Biochemist: The target is an HTH iclR-type domain-containing protein from Bacillota: MKLTPAKLRYLLTIAALEKTGDGIRCIDIAVQLGVSRASACRMLSAFAGEGILSQEPDRTVRLTEAGRRMAQGYEDRFGQLYPFFHETLELSPYDARECAMALCASLSQGSMTALCESLDMKAGLPGC

The starting nanobody, numbered sequentially along its chain, is: QVQLQESGGGSVQAGGSLRLSCVASGSIDNFFSMDWYRQAPGKQRELVAGITFLEIILYGDFVKGRFTISRDNAKNTVYLQMDSLKPEDTAVYYCAAEPFPGRSRRAPYWGHGTQVTVSS

Predicted starting complex, target first:
């Protein structure tokens, strides 16, 4: 499955909702993302078919180990990119988030690593 | 370093309302999430509510629609509106700011807490 910014938003939303410990349903995702329940169900089914989610008997979903590692990887990349756009380039929080999401979704892992290391060196980002 | 200061706690009778505030010393836009936790004596600390950087709002099961989290980025403040309070809501309420995980470190930043006491 090709990762898009929209698919990344689904993945990160699922990871965030797991923080409560409750089961996650299509409607929970649909409400958070402002999409139809049908669209959310189709995406969750696609993630399940790729081994990113497992479906539970009560029609809830949860991240698999592989899905959780994938989400964590993108969260780490986003955390490195967002400060550059927001703090160094002084974009609004909304624009900085959108730029960081687009790059997280579009770049190869190798390109992301090289970019983040270059940004840490040039920008002097907090926490590096 | 970020500092978090809670306020708005106090004593109220069951069925009453309180509004907690958490003021951060820096921009709350710089955190992965801003959360409220609570801890009653002898109990484990538990998540009450959170707002992530994607504006995803989370509530603990026990909230059952009674509490509302919100934020005002211009004031670097996160709020917890607590309605229909019950004696079991009695606890110290803590504000937490979670750093972005891509920074390879990081325990949340915690405020000092504010006491909420609900009497029957």

Structural biologist: Every structure and binding outcome here is a computer prediction, not a measurement.

Biochemist: The first round changes the nanobody's CDR2 with E55K. What happens?

Structural biologist: It is predicted to impair binding severely. E55 forms a salt bridge with target R97, whereas the lysine variant has no reliable pose. Placing a positive charge beside that arginine probably causes repulsion.

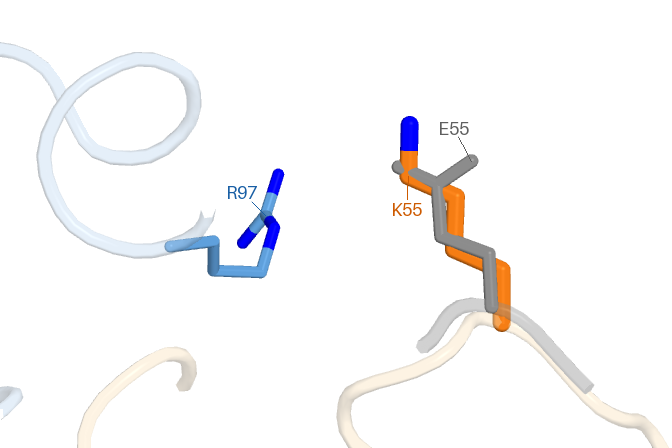
E55K beside target R97, with the old side chain gray, the new one orange and the target's residues blue. Dashes in these pictures mark polar contacts in a single prediction; the text goes by what most predictions agree on, which may be fewer bonds.

Biochemist: What about F32Y in CDR1 together with I56P in CDR2?

Structural biologist: The pair underperforms in silico. F32 packs against target E75, which tyrosine hardly reaches. I56 lies against target T13, A16 and Q32, and proline keeps only Q32. New contacts with target H86 and D22 apparently don't compensate, and either change could be responsible.

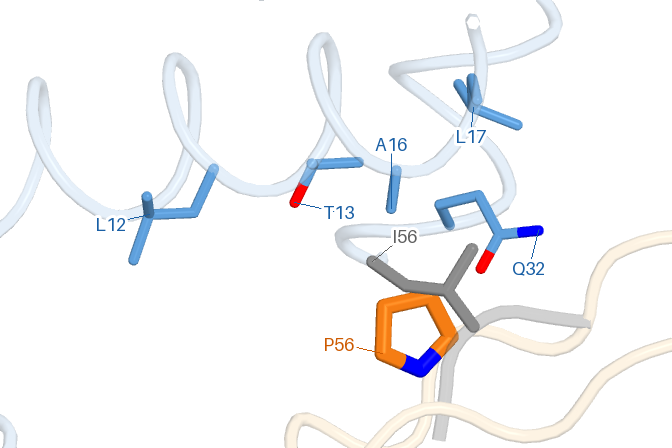
I56P with target T13, A16 and Q32.

Biochemist: And I56R on its own?

Structural biologist: That is predicted to be strongly deleterious. Isoleucine's packing on target T13, A16 and Q32 gives way to an uncertain pose. A long, charged side chain probably suits this largely uncharged helical surface poorly.

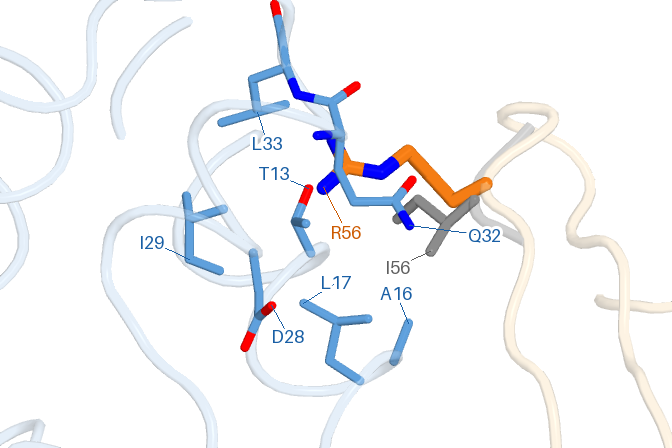
I56R, laid onto the earlier design's pose, with target T13, A16 and Q32.

Biochemist: How does L58D, also in CDR2, fare?

Structural biologist: It underperforms badly in silico. L58 rests on target A16, L17, K19 and T20, but with aspartate the complex cannot be placed reliably. Even with a lysine nearby, covering this patch with a carboxylate is likely to be costly.

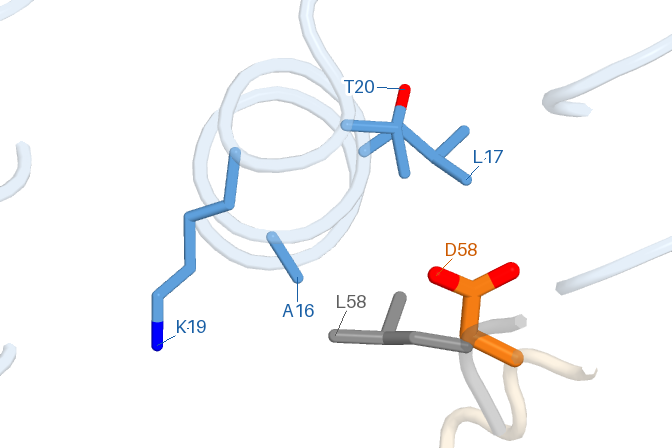
L58D with target A16, L17, K19 and T20.

Biochemist: Back at nanobody position 56, what does I56F do?

Structural biologist: It is predicted to impair binding sharply, and no dependable pose emerges. Phenylalanine is hydrophobic like isoleucine, but its rigid ring may be too bulky for the space by target T13, A16 and Q32.

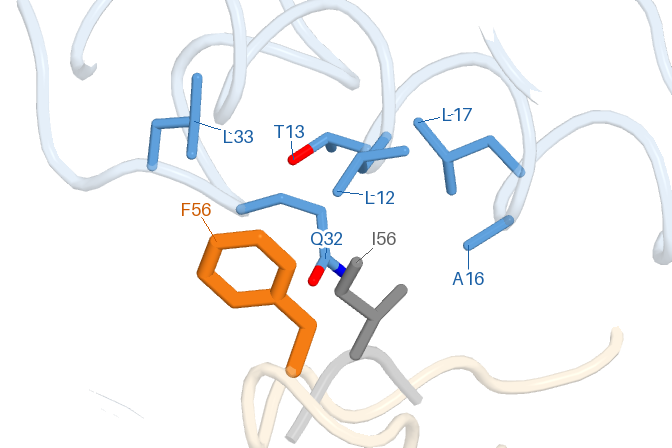
I56F with target T13, A16 and Q32.

Biochemist: Suppose F32Y is paired with E98Y in CDR3.

Structural biologist: The combination is predicted to be deleterious. In the reference, still the starting design, F32 contacts target E75 and E98 forms a salt bridge with target K19. Tyrosine cannot supply that charge, but the variant's pose is uncertain and the two effects can't be separated.

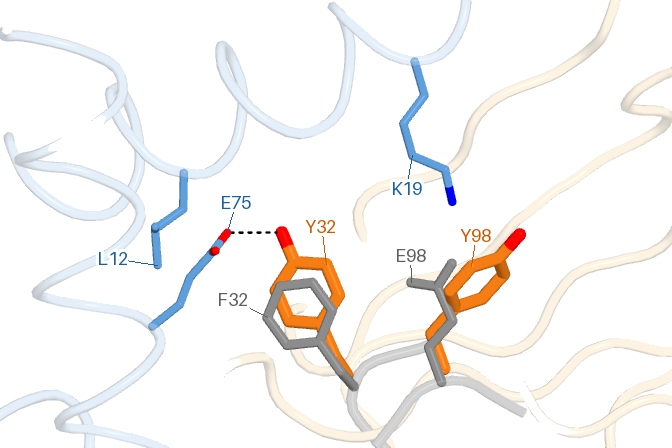
F32Y and E98Y with target L12, K19 and E75.

Biochemist: What comes of S33N in CDR1?

Structural biologist: It is predicted to improve binding and becomes the reference. Serine hydrogen-bonds to target K19, while asparagine only grazes it. The nanobody also loses the E98 bridge to K19 and P101's packing on target E75, so the contacts don't explain the gain.

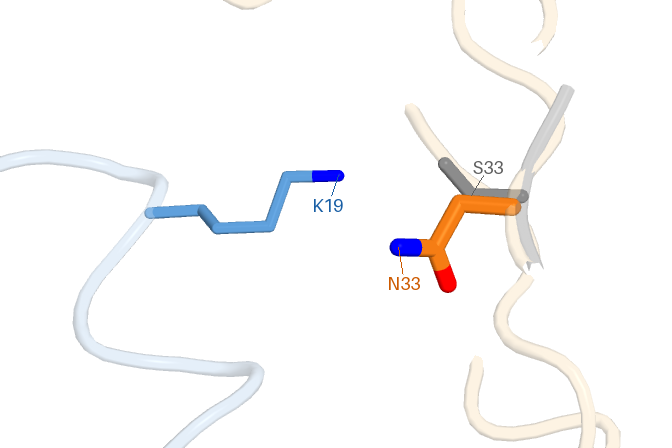
S33N beside target K19.

Biochemist: With N33 in place, how does I56L do?

Structural biologist: It outperforms the reference in silico and is carried forward. Isoleucine now touches target T13 and Q32; leucine keeps only T13, while R103 in CDR3 gains packing on target C128. Leucine branches farther from the backbone, which may let the loop settle more comfortably.

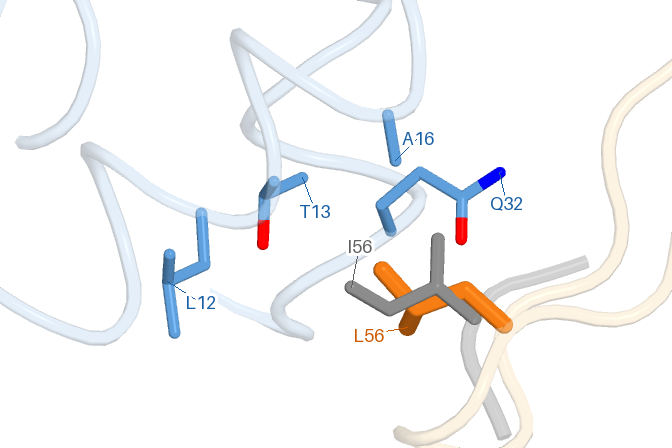
I56L with target T13, A16 and Q32.

Biochemist: Next come N30R in CDR1 and F53Y in CDR2.

Structural biologist: Together they are predicted to be beneficial, and both join the reference. N30 only brushes target H86 and E87, whereas the longer, positive arginine forms a salt bridge with E87. Y53 packs on target L12, E75 and F78, as phenylalanine does. Nanobody D29 and L54 lose contact with target P93 and M101, respectively. The bridge is a plausible explanation, but neither change is tested alone.

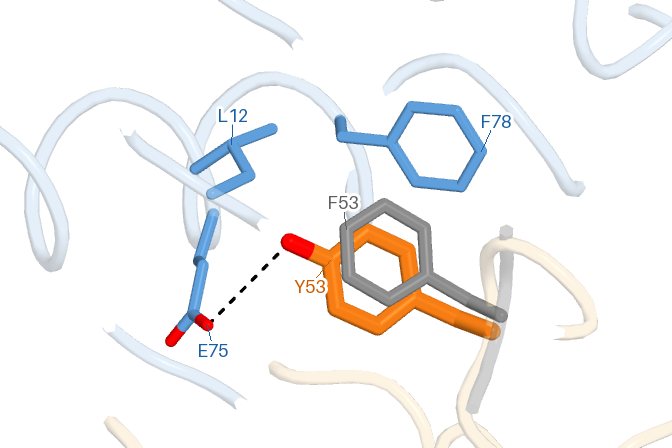
F53Y with target L12, E75 and F78.

Biochemist: What about F100Y in CDR3?

Structural biologist: It is predicted to be neutral, so F100 stays. Phenylalanine covers target F78, G79, Y82 and P83, and tyrosine keeps all but F78. Added packing of nanobody R30 on target E87 and nanobody P101 on target D76 may offset that loss.

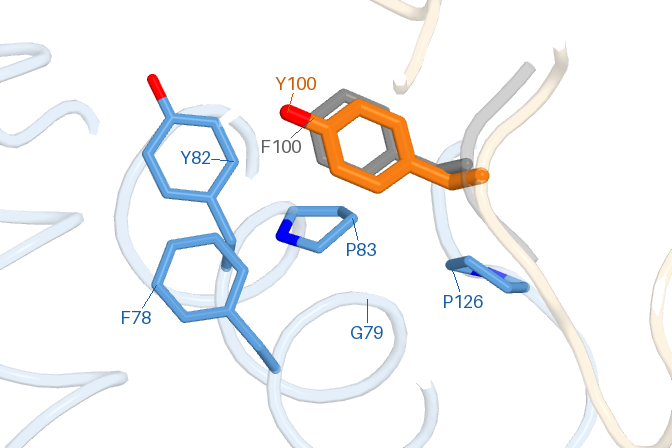
F100Y with target F78, G79, Y82 and P83.

Biochemist: And I57L in CDR2?

Structural biologist: The change is predicted to leave binding about the same, and it isn't kept. Both residues hydrogen-bond to target Q32 through their backbone, which probably explains why the swap matters little.

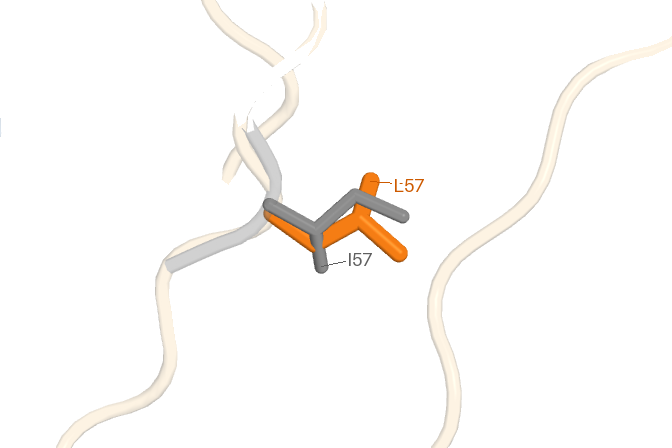
I57L, with no target residue close enough to be drawn.

Biochemist: Returning to CDR1, what does N33L do?

Structural biologist: It underperforms heavily in silico. Asparagine has only a faint contact with target K19, yet leucine leaves no trustworthy pose. Since serine and asparagine both work in the models, this spot near a charged group may need a small, polar residue.

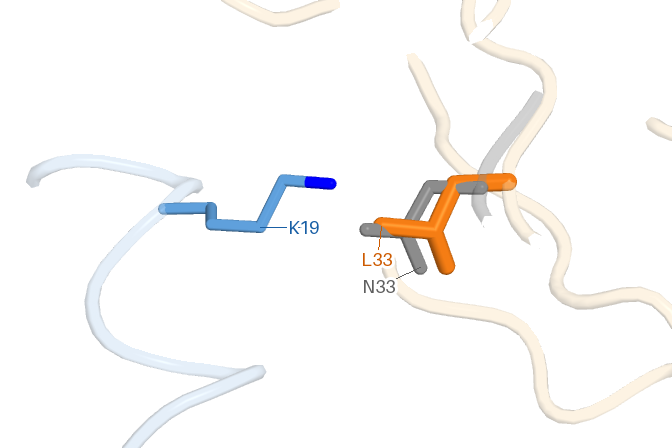
N33L, laid onto the earlier design's pose, beside target K19.

Biochemist: How do Y53L and Y59S, both in CDR2, fare together?

Structural biologist: They are predicted to impair binding greatly. Y53 spans target L12, E75 and F78; leucine keeps F78 and picks up Y82 but loses the other two. Nanobody position 59 remains at the fringe of target T20 and D22, while L54 and L56 gain contact with target F78 and Q32, respectively. Losing the broad ring at 53 may be the cost, though Y59S could also disturb the loop.

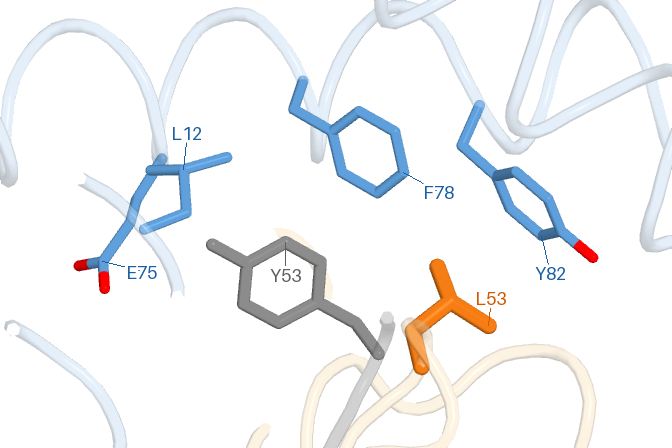
Y53L with target L12, E75, F78 and Y82.

Biochemist: What happens with E55G?

Structural biologist: It is predicted to be neutral, and the reference keeps E55. Glycine gives up both the packing and the salt bridge with target R97, while nanobody P101 and R105 gain contact with target D76 and Q72. The bridge therefore looks dispensable, suggesting that E55K suffers mainly from what lysine adds.

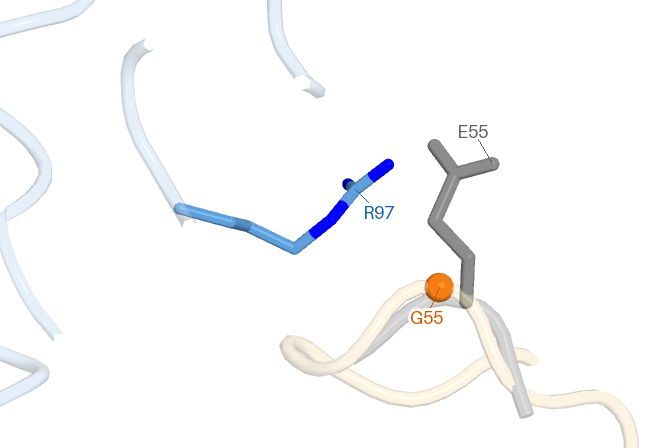
E55G beside target R97.

Biochemist: Now take D29H in CDR1 with F100D in CDR3.

Structural biologist: That pair is predicted to be deleterious. D29 skims target H86, and histidine finds no stable partner. Aspartate at 100 retains only G79 from the target patch of F78, G79, Y82 and P83. Nanobody Y53 loses target L12, and G102 loses its backbone hydrogen bond to target Q80, although some contacts return, including the E98 bridge. Removing the aromatic cover is a likely cause, but this round doesn't isolate it.

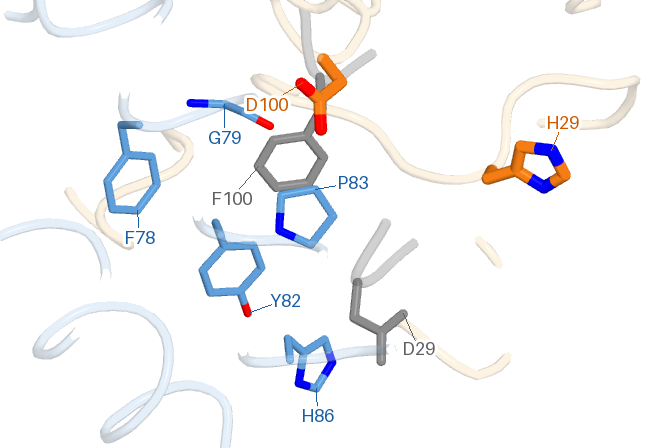
F100D and D29H with target F78, G79, Y82, P83 and H86.

Biochemist: What about L58I combined with F100Y?

Structural biologist: It matches the reference in silico, and neither change is kept. Isoleucine holds target L17 and K19 but loses A16. Y100 again loses target F78, which nanobody L54 now touches. As F100Y alone is predicted to be neutral, position 58 seems to tolerate either aliphatic shape.

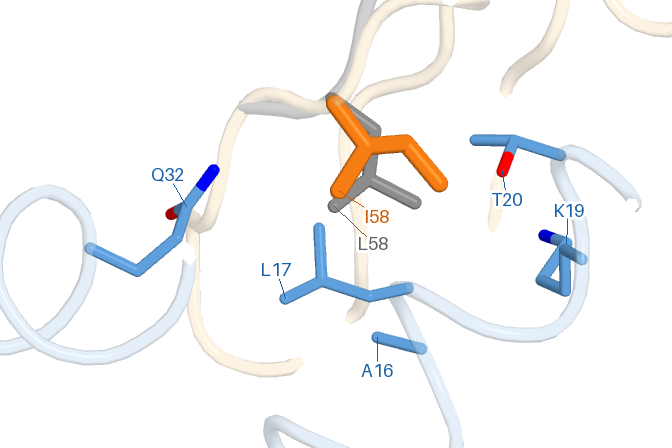
L58I with target A16, L17 and K19.

Biochemist: And L56I, which restores the original residue?

Structural biologist: It is predicted to impair binding, so L56 stays. Isoleucine adds target Q32 to the T13 contact, but nanobody Y53 loses target L12 and G102 loses its bond to target Q80. This agrees with the earlier comparison and suggests that leucine allows a better fit across the interface.

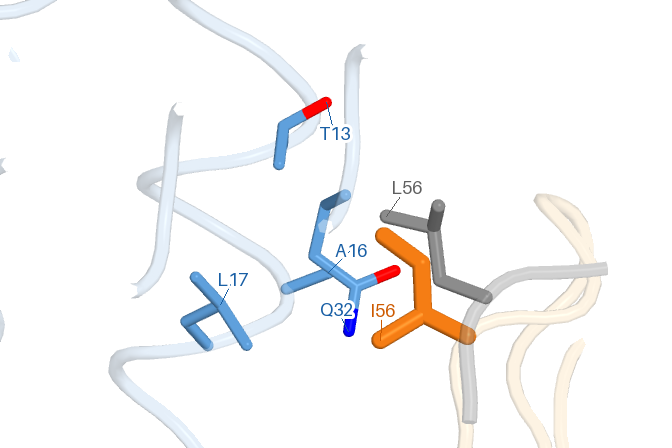
L56I with target T13, A16 and Q32.

Biochemist: Which design comes out best overall?

Structural biologist: The one carrying N30R, S33N, F53Y and I56L. It far outperforms the starting nanobody in silico, and its interface is modelled with confidence. Its sequence is: QVQLQESGGGSVQAGGSLRLSCVASGSIDRFFNMDWYRQAPGKQRELVAGITYLELILYGDFVKGRFTISRDNAKNTVYLQMDSLKPEDTAVYYCAAEPFPGRSRRAPYWGHGTQVTVSS

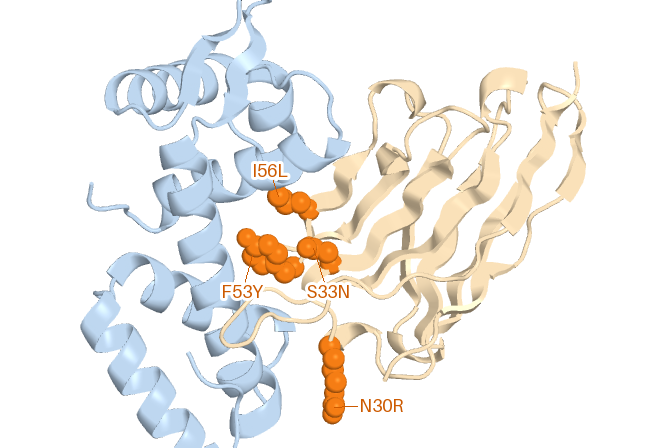
The final complex, with the target pale blue, the nanobody pale orange and side chains that differ from the start as orange spheres.

Biochemist: So what does this target want from a binder?

Structural biologist: The predictions favor hydrophobic packing on its helices, with polar partners around it. In CDR2, that means leucine at 56 against target T13, leucine or isoleucine at 58 against target L17 and K19, and probably an aromatic ring at 53 over target L12, E75 and F78. In CDR3, phenylalanine or tyrosine at 100 covers target G79, Y82 and P83.

In CDR1, they favor asparagine at 33 near target K19 and, with the caveat that it arrives alongside Y53, arginine at 30 facing target E87. The final model also pairs nanobody D35 with target K19 and nanobody R105 with target E75 and D76, though neither is varied. Position 57 binds through its backbone in the models, and 55 can do without its salt bridge.

The predictions argue against lysine at 55, arginine or phenylalanine at 56, aspartate at 58 and leucine at 33. Proline at 56, aspartate at 100, leucine at 53 and tyrosine at 32 are also suspect, but appear only alongside other changes.